The starting design was a nanobody of 119 residues set against a RelE/StbE family addiction module toxin from Synergistes jonesii. Its CDR3 ran along a strand of the target, while CDR1 and CDR2 faced the neighbouring helices.

Target sequence: MGKYSVRLKKSEEKALASFDASTQRAIAAKLLSLAKDPYPQGCKKIHGLKNTWRIRSGNFRIVYAVHEDILLILVIRIGDRKDVYKGM

Starting nanobody: QVQLVESGGGLVQAGGSLRLSCAASGSSYSFSFMGWYRQAPGKQRELVATINNNGRIDYADSVKGRFTISRDNAKNTVYLQMNSLKPEDTAVYYCRHFSVKYGLVTEYWGQGTQVTVSS

Here is the predicted structure of the unmutated complex.
């Protein structure tokens, strides 16, 4: 695993479990890559939230906060681009 | 920590069969998938087959119809039945375990088992 620990909120553990197998693998690959590099090419900062970013996996988005002081990435939301920002 | 114990590799003639096993230690995963990847000399490691903890399966096109992945939940073990083996199936086969446990994303790889298919 990379330099950062990656943790999912409980709601996002459930979301990941609900996706089809190919989506699960693609998201897993992105999560593991964030552990090595929390700011990969194509990441975008989400304004208004502390050190919070988004990356893409096909039609899905992964929203995550980076806590550099403790080498932690907290995954806040995983969802289809239409829905991922609702309630944020 | 998860430990992965692979078995079942070896030397077999083309057209033959082998069954790989991968036993994973540990439990209490909210989400996981296990599977097999392979790497031939000079090539990138590639997906062979995966099965997740709700039974969804995915295969590489090159092995569909010849390989079958299965899972024994009581033993926390994943199997790969490899039939109609071809020389191009020669590779080191790696077991992989991806999981989320108590929120933490983890990945483990086995040490690999050699499969050699002679013509």
């Amino acid at each position: 695993m990379g330099k950062y620990s990656v943790r999912l909120k409980k709601s996002e553990e459930k979301a990941l479990a609900s996706f089809d197998a190919s989506t699960q693998r693609a998201i897993a690959a992105k999560l593991l890559s964030l552990a090595k590099d929390p700011y990969p090419q194509g990441c975008k900062k989400i304004h208004g939230l502390k050190n919070t970013w988004r990356i893409r996996s096909g039609n899905f988005r992964i929203v995550y906060a980076v806590h550099e002081d403790i080498l932690l990435i907290l995954v806040i939301r995983i969802g289809d681009r239409k829905d991922v920002y609702k309630g944020m | 920590q998860v430990q992965l114990v692979e078995s079942g590799g070896g030397l077999v003639q083309a057209g033959g069969s082998l069954r790989l096993s991968c036993a994973a230690s540990g439990s209490s995963y909210s989400f996981s998938f296990m599977g097999w990847y392979r790497q031939a000399p000079g090539k990138q490691r590639e997906l062979v087959a995966t099965i997740n903890n709700n039974g969804r399966i995915d295969y590489a096109d090159s092995v569909k119809g010849r390989f079958t992945i299965s899972r024994d939940n009581a033993k926390n073990t994943v199997y790969l039945q490899m039939n109609s083996l071809k020389p191009e199936d020669t590779a080191v086969y790696y077991c992989r375990h991806f999981s989320v446990k108590y929120g933490l994303v983890t990945e483990y790889w086995g040490q690999g088992t050699q499969v050699t298919v002679s013509s």

Numbering runs sequentially along each chain rather than by an antibody scheme. All structures and binding effects here were computed, and none is an experimental result.

In CDR3, binder Tyr102, Gly103 and Val105 hydrogen-bonded through their backbones to target Arg7, Leu8 and Val6, and binder Phe98 lay against target Ala28 and Leu32. CDR1 contributed two phenylalanines and a serine, and CDR2 added hydrogen bonds and a salt bridge. Each trial mutated the reference, the best nanobody up to that point.

Trial 1 combined G103K and V105Y in CDR3. Both old residues paired backbones with the target strand; Gly103 also bonded to target Glu13, and Val105 packed on target Val6. Predicted affinity fell sharply, and the model could not place the variant with confidence. Two large side chains may have crowded the strand pairing, though their effects could not be separated.

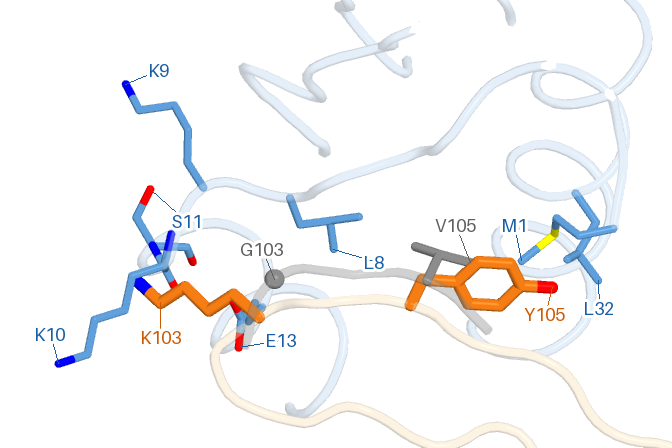
G103K and V105Y laid onto the earlier pose near target Leu8, Glu13 and Leu32, with old side chains gray, new ones orange and target residues blue. In every panel, a dashed line is a polar contact in that particular model; only those that persist from model to model count as bonds in the text.

Trial 2 made R56Y in CDR2, where arginine bonded to the backbone of target Phe19, and F98W, replacing the ring on target Ala28 and Leu32. The pair was predicted to weaken binding greatly. Tyr56 lost the hydrogen bond and only grazed target Ala21, while Trp98 reached target Leu16 and Leu31 as well as the old partners. The lost bond or an oversized ring could have been responsible.

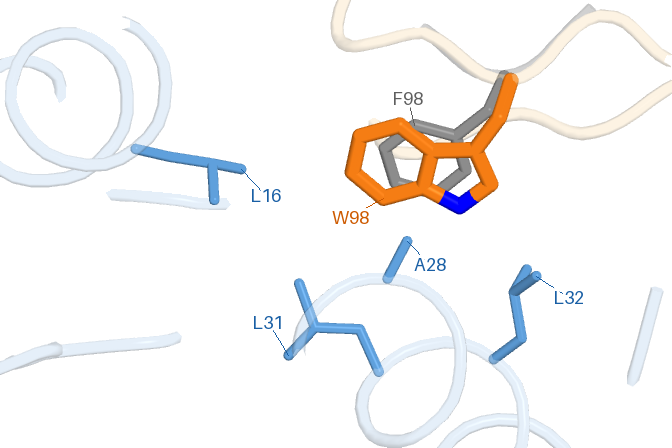
F98W among target Leu16, Ala28, Leu31 and Leu32.

In trial 3, F98N changed the same ring, and L104Y replaced a CDR3 leucine resting on target Arg7. These were expected to hurt badly, and no reliable pose emerged. A small polar amide is a poor match for alanine and leucine, which offered one explanation, although Tyr104 may have contributed.

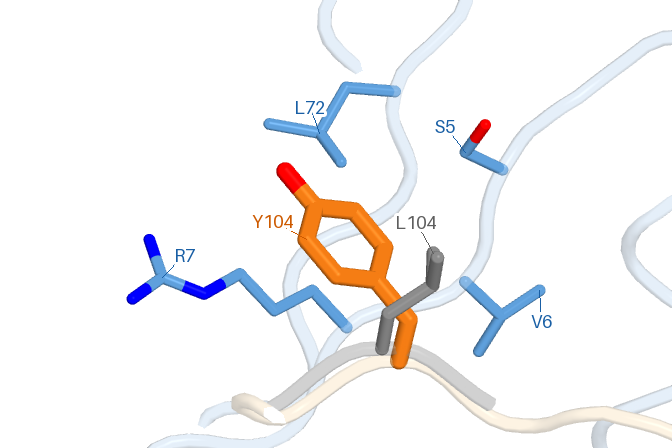
L104Y beside target Ser5, Val6, Arg7 and Leu72.

Trial 4 brought in D58E and T106S. Asp58 in CDR2 had packed against target Arg25 and formed a salt bridge with it, while Thr106 in CDR3 only brushed target Met1. Predicted affinity rose, and the variant became the reference. Glu58 kept the salt bridge and packed on target Ser22, the binder's framework Leu47 met target Arg25, and Ser106 had no lasting contact. The longer acid may have bridged more comfortably, but neither mutation was tested alone.

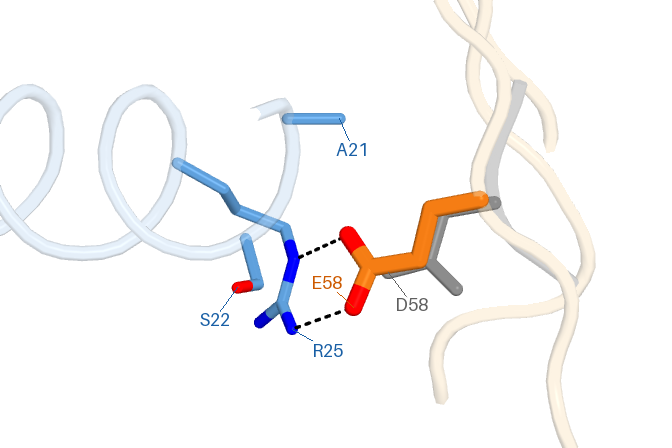
D58E with target Ala21, Ser22 and Arg25.

Trial 5 paired S30A, at the CDR1 serine bonded to target Glu13, with V105R, at the valine on target Val6. Modelled binding weakened severely, leaving no dependable pose. Alanine removed a hydrogen-bonding hydroxyl, and arginine brought a charge toward a hydrophobic patch; either could have been costly.

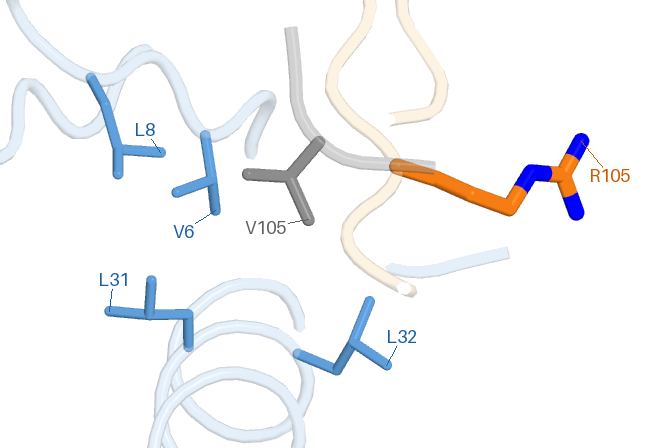
V105R near target Val6, Leu8, Leu31 and Leu32.

Trial 6 tried S30T at that serine, along with N54L in CDR2, where asparagine bonded to the backbone of target Ala17. Predicted affinity held about level, so the reference stayed. Thr30 kept the bond to target Glu13 and packed against it, and Leu54 traded its bond for packing on target Ala17. Both positions seemed tolerant, unless their effects cancelled.

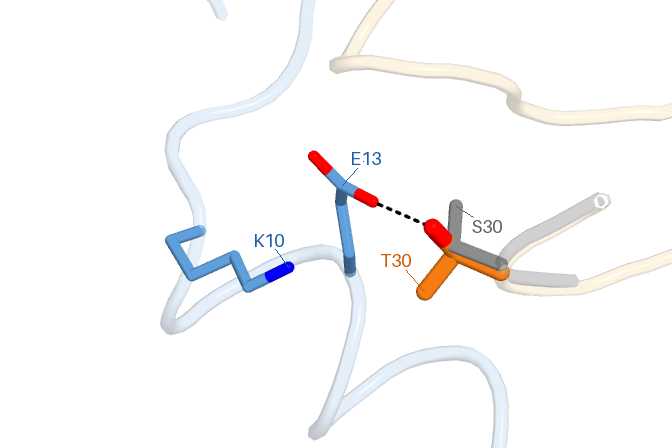
S30T beside target Lys10 and Glu13.

Trial 7 made V100L and G103N in CDR3. Val100 had packed on target Glu13, and Gly103 had bonded to target Leu8 and Glu13. The change was predicted to weaken binding. Yet Leu100 added target Leu8, Asn103 kept the backbone bonds and gained a hydrogen bond to target Arg7, and binder Val105 reached target Leu31 and Leu32. These contacts did not explain the loss; strain from replacing a flexible glycine was one possibility.

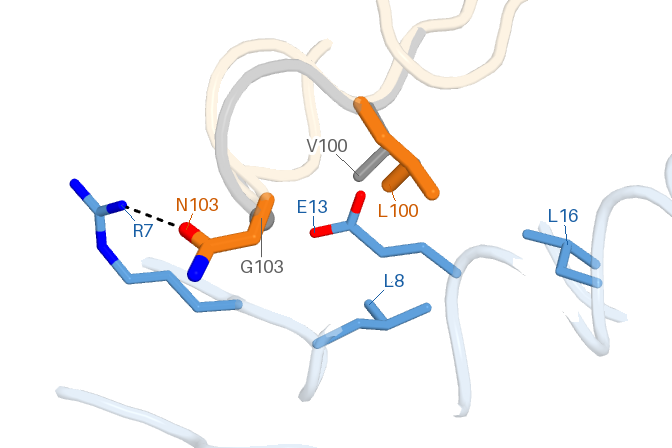
G103N and V100L with target Arg7, Leu8, Glu13 and Leu16.

In trial 8, S30Q replaced the serine bonded to target Glu13, and S106R a serine with no regular partner. Expected binding was essentially unchanged, and neither was kept. Gln30 packed on target Glu13 without the hydrogen bond, suggesting that bond was dispensable, and Arg106 merely skimmed target Met1.

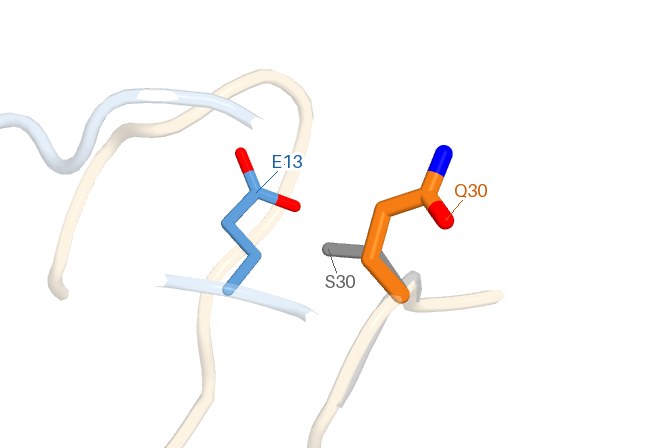
S30Q next to target Glu13.

Trial 9 applied E58D to the glutamate on target Ser22 and Arg25, and R96Q to a CDR3 arginine in faint contact with target Arg25 and Leu32. The predicted effect was about neutral, and the reference stood. Asp58 retained the salt bridge without the Ser22 contact, while Gln96 had no consistent partner. Either acid appeared to serve, which cautioned against crediting the earlier gain to Glu58 alone.

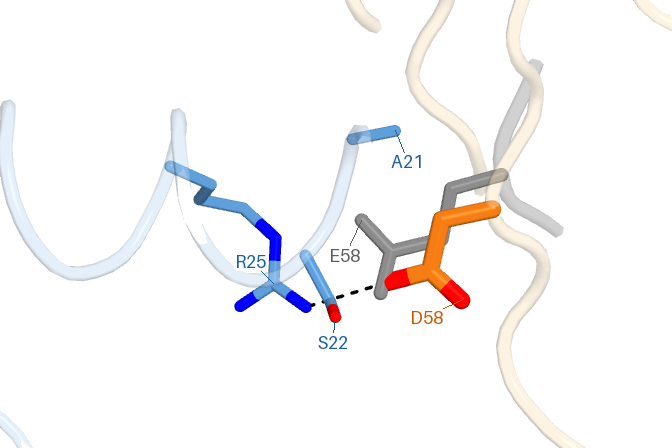
E58D with target Ala21, Ser22 and Arg25.

Trial 10 tested V105W by itself, at the valine that paired with and packed on target Val6. It was expected to hurt. Trp105 kept those contacts and extended to target Leu16, Ala28 and Leu31, but binder Phe98 lost target Leu32, and binder Phe33 shifted from target Ala28 toward Ala21 and Gln24. The indole probably took up space at its neighbours' expense.

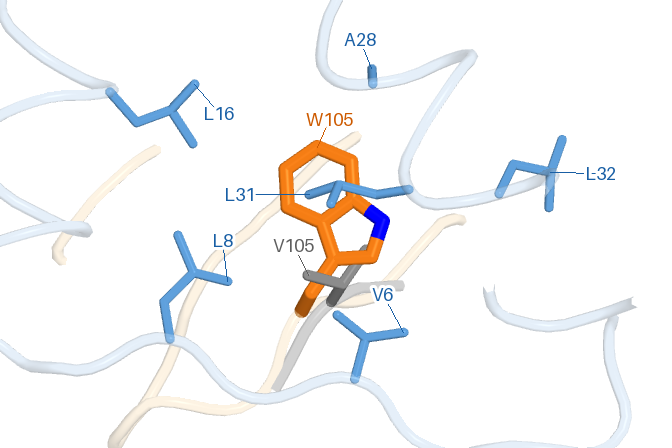
V105W among target Val6, Leu8, Leu16, Ala28, Leu31 and Leu32.

Trial 11 was the single mutation F33L, at a CDR1 ring lying on target Arg25 and Ala28. It was predicted to strengthen binding and joined the reference. Leu33 packed only on target Arg25, and binder Val105 picked up target Met1. The contacts gave no clear reason, but a smaller side chain may have let the nanobody settle better against the helix.

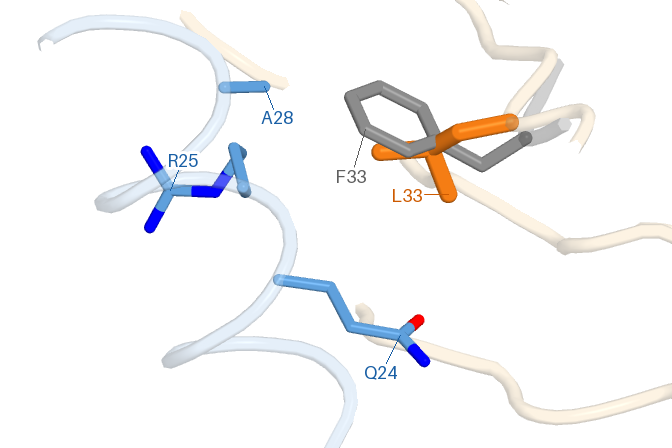
F33L against target Gln24, Arg25 and Ala28.

Trial 12 combined F31H, at the CDR1 ring on target Leu16, Ala17 and Gln24, with G103R at the strand-pairing glycine. Predicted affinity fell steeply. His31 made no stable contact. Arg103 still paired with target Leu8 and packed along Leu8 to Lys10, but lost the bond to target Glu13, and binder Ser30 and Arg56 lost their hydrogen bonds despite new ones elsewhere in CDR2. Lost hydrophobic packing and a positive charge beside two lysines were both plausible causes.

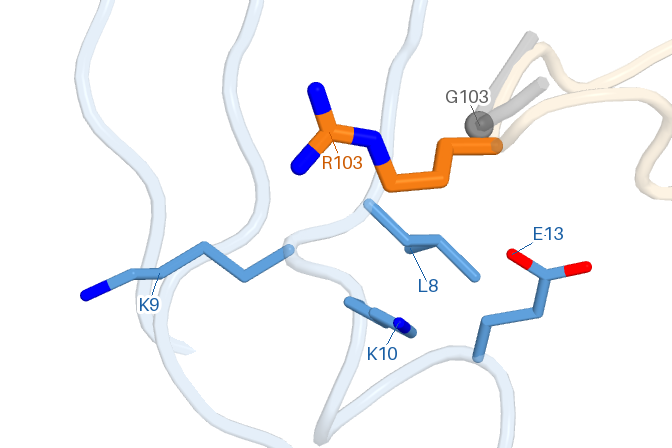
G103R with target Leu8, Lys9, Lys10 and Glu13.

Trial 13 introduced F98I, at the ring on target Ala28 and Leu32, and G103Y, at the glycine bonded to target Leu8 and Glu13. A large loss of binding was predicted. Ile98 touched the same partners, while Tyr103 kept the Leu8 pairing and packed on target Lys10 but gave up Glu13. Binder Tyr102 and Leu104 both lost target Arg7, hinting that the loop had been displaced, though isoleucine may also have fitted poorly.

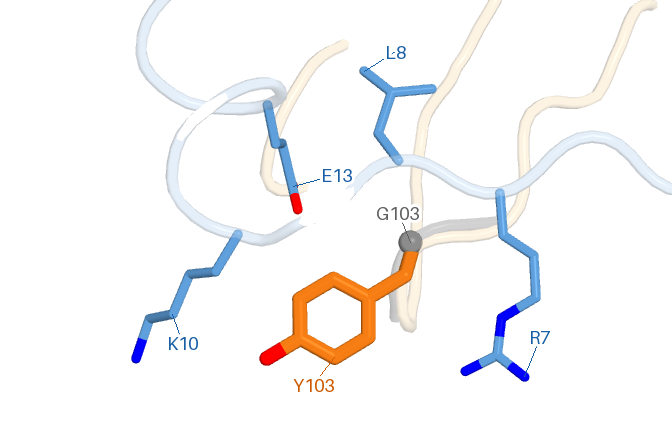
G103Y near target Arg7, Leu8, Lys10 and Glu13.

Trial 14 made G103A at the same glycine and S106G at a serine then just touching target Met1. Predicted affinity fell. Ala103 preserved the backbone bonds and packed on target Arg7, which binder Leu104 lost, and Gly106 remained marginal. Even a methyl group may have disturbed the loop, or the new glycine may have loosened it.

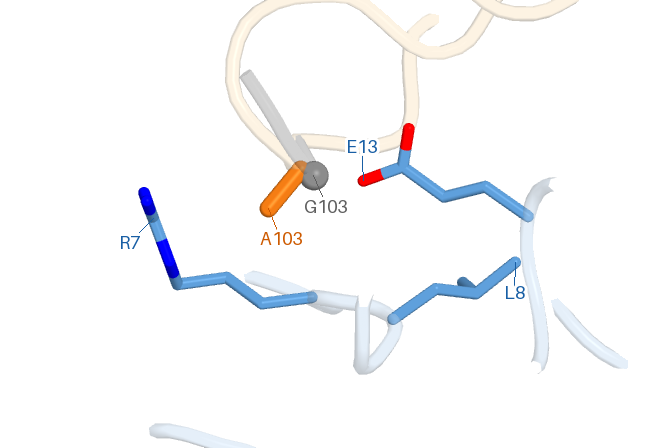
G103A with target Arg7, Leu8 and Glu13.

In trial 15, F98A alone removed the ring from target Ala28 and Leu32. This was predicted to weaken binding drastically. Ala98 had no persistent contact, and binder Phe31 lost target Ala17. Binder Val105 moved onto target Leu31 and Leu32, apparently without making up for the missing hydrophobic surface.

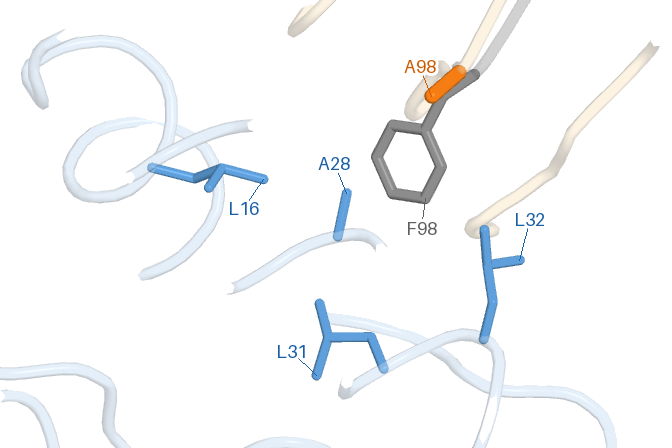
F98A facing target Leu16, Ala28, Leu31 and Leu32.

Trial 16 joined L33F, at the leucine on target Arg25, with F98Y, at the ring on target Ala28 and Leu32. The combination was expected to hurt considerably. Phe33 packed on target Gln24, Arg25 and Ala28, and Tyr98 kept the old partners. Undoing F33L probably explained part of the loss, and a hydroxyl in nonpolar surroundings may have added to it.

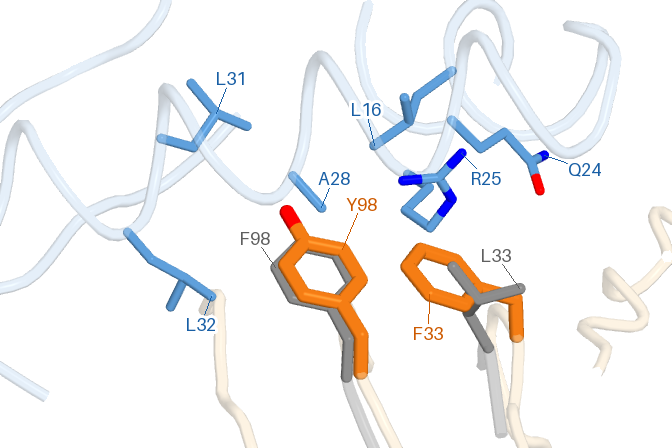
F98Y and L33F with target Gln24, Arg25, Ala28 and Leu32.

Trial 17 made N54G, where asparagine now scarcely touched target Ala17, and V105L, where valine packed on target Met1 and Val6. Together they were expected to help, and both entered the reference. Gly54 made no firm contact. Leu105 stayed paired with target Val6 and exchanged Met1 for Leu31 and Leu32, while binder Leu33 and Asn52 gained packing on target Gln24 and binder Phe98 reached target Ala29. Leucine plausibly filled the patch without tryptophan's crowding, although the glycine may have shared the credit.

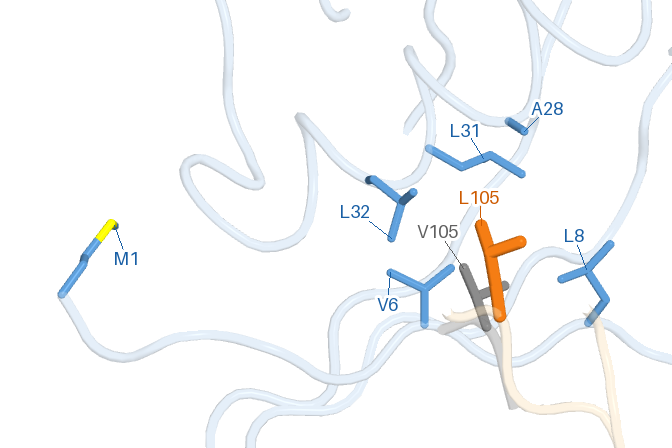
V105L among target Met1, Val6, Leu8, Ala28, Leu31 and Leu32.

That variant was the best overall, carrying F33L, N54G, D58E, V105L and T106S. It was predicted to bind far more strongly than the start, with a confidently modelled interface.

Final nanobody: QVQLVESGGGLVQAGGSLRLSCAASGSSYSFSLMGWYRQAPGKQRELVATINNGGRIEYADSVKGRFTISRDNAKNTVYLQMNSLKPEDTAVYYCRHFSVKYGLLSEYWGQGTQVTVSS

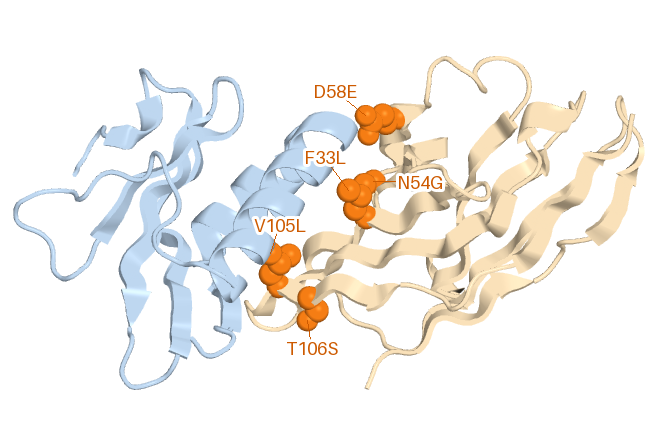
The final complex, with the target pale blue, the binder pale orange and side chains differing from the start as orange spheres.

The predictions favored a binder that paired its CDR3 backbone with target Val6 to Leu8 and covered the adjacent hydrophobic helix face. They preferred phenylalanine at binder position 98, on target Ala28 and Leu32, and glycine at 103. Every variant altering either fared worse, though only F98A was isolated. Binder position 105 suited a medium aliphatic side chain, and 33 did better with leucine than phenylalanine. The best design also retained Phe31 on target Leu16 and Ala17, and an acid at 58 opposite target Arg25. Binder positions 30, 54 and 106 appeared more forgiving. The models argued against any side chain at 103, aromatic or charged residues at 105, and added bulk simply to touch more of the target, since extra contacts repeatedly came with weaker predicted binding.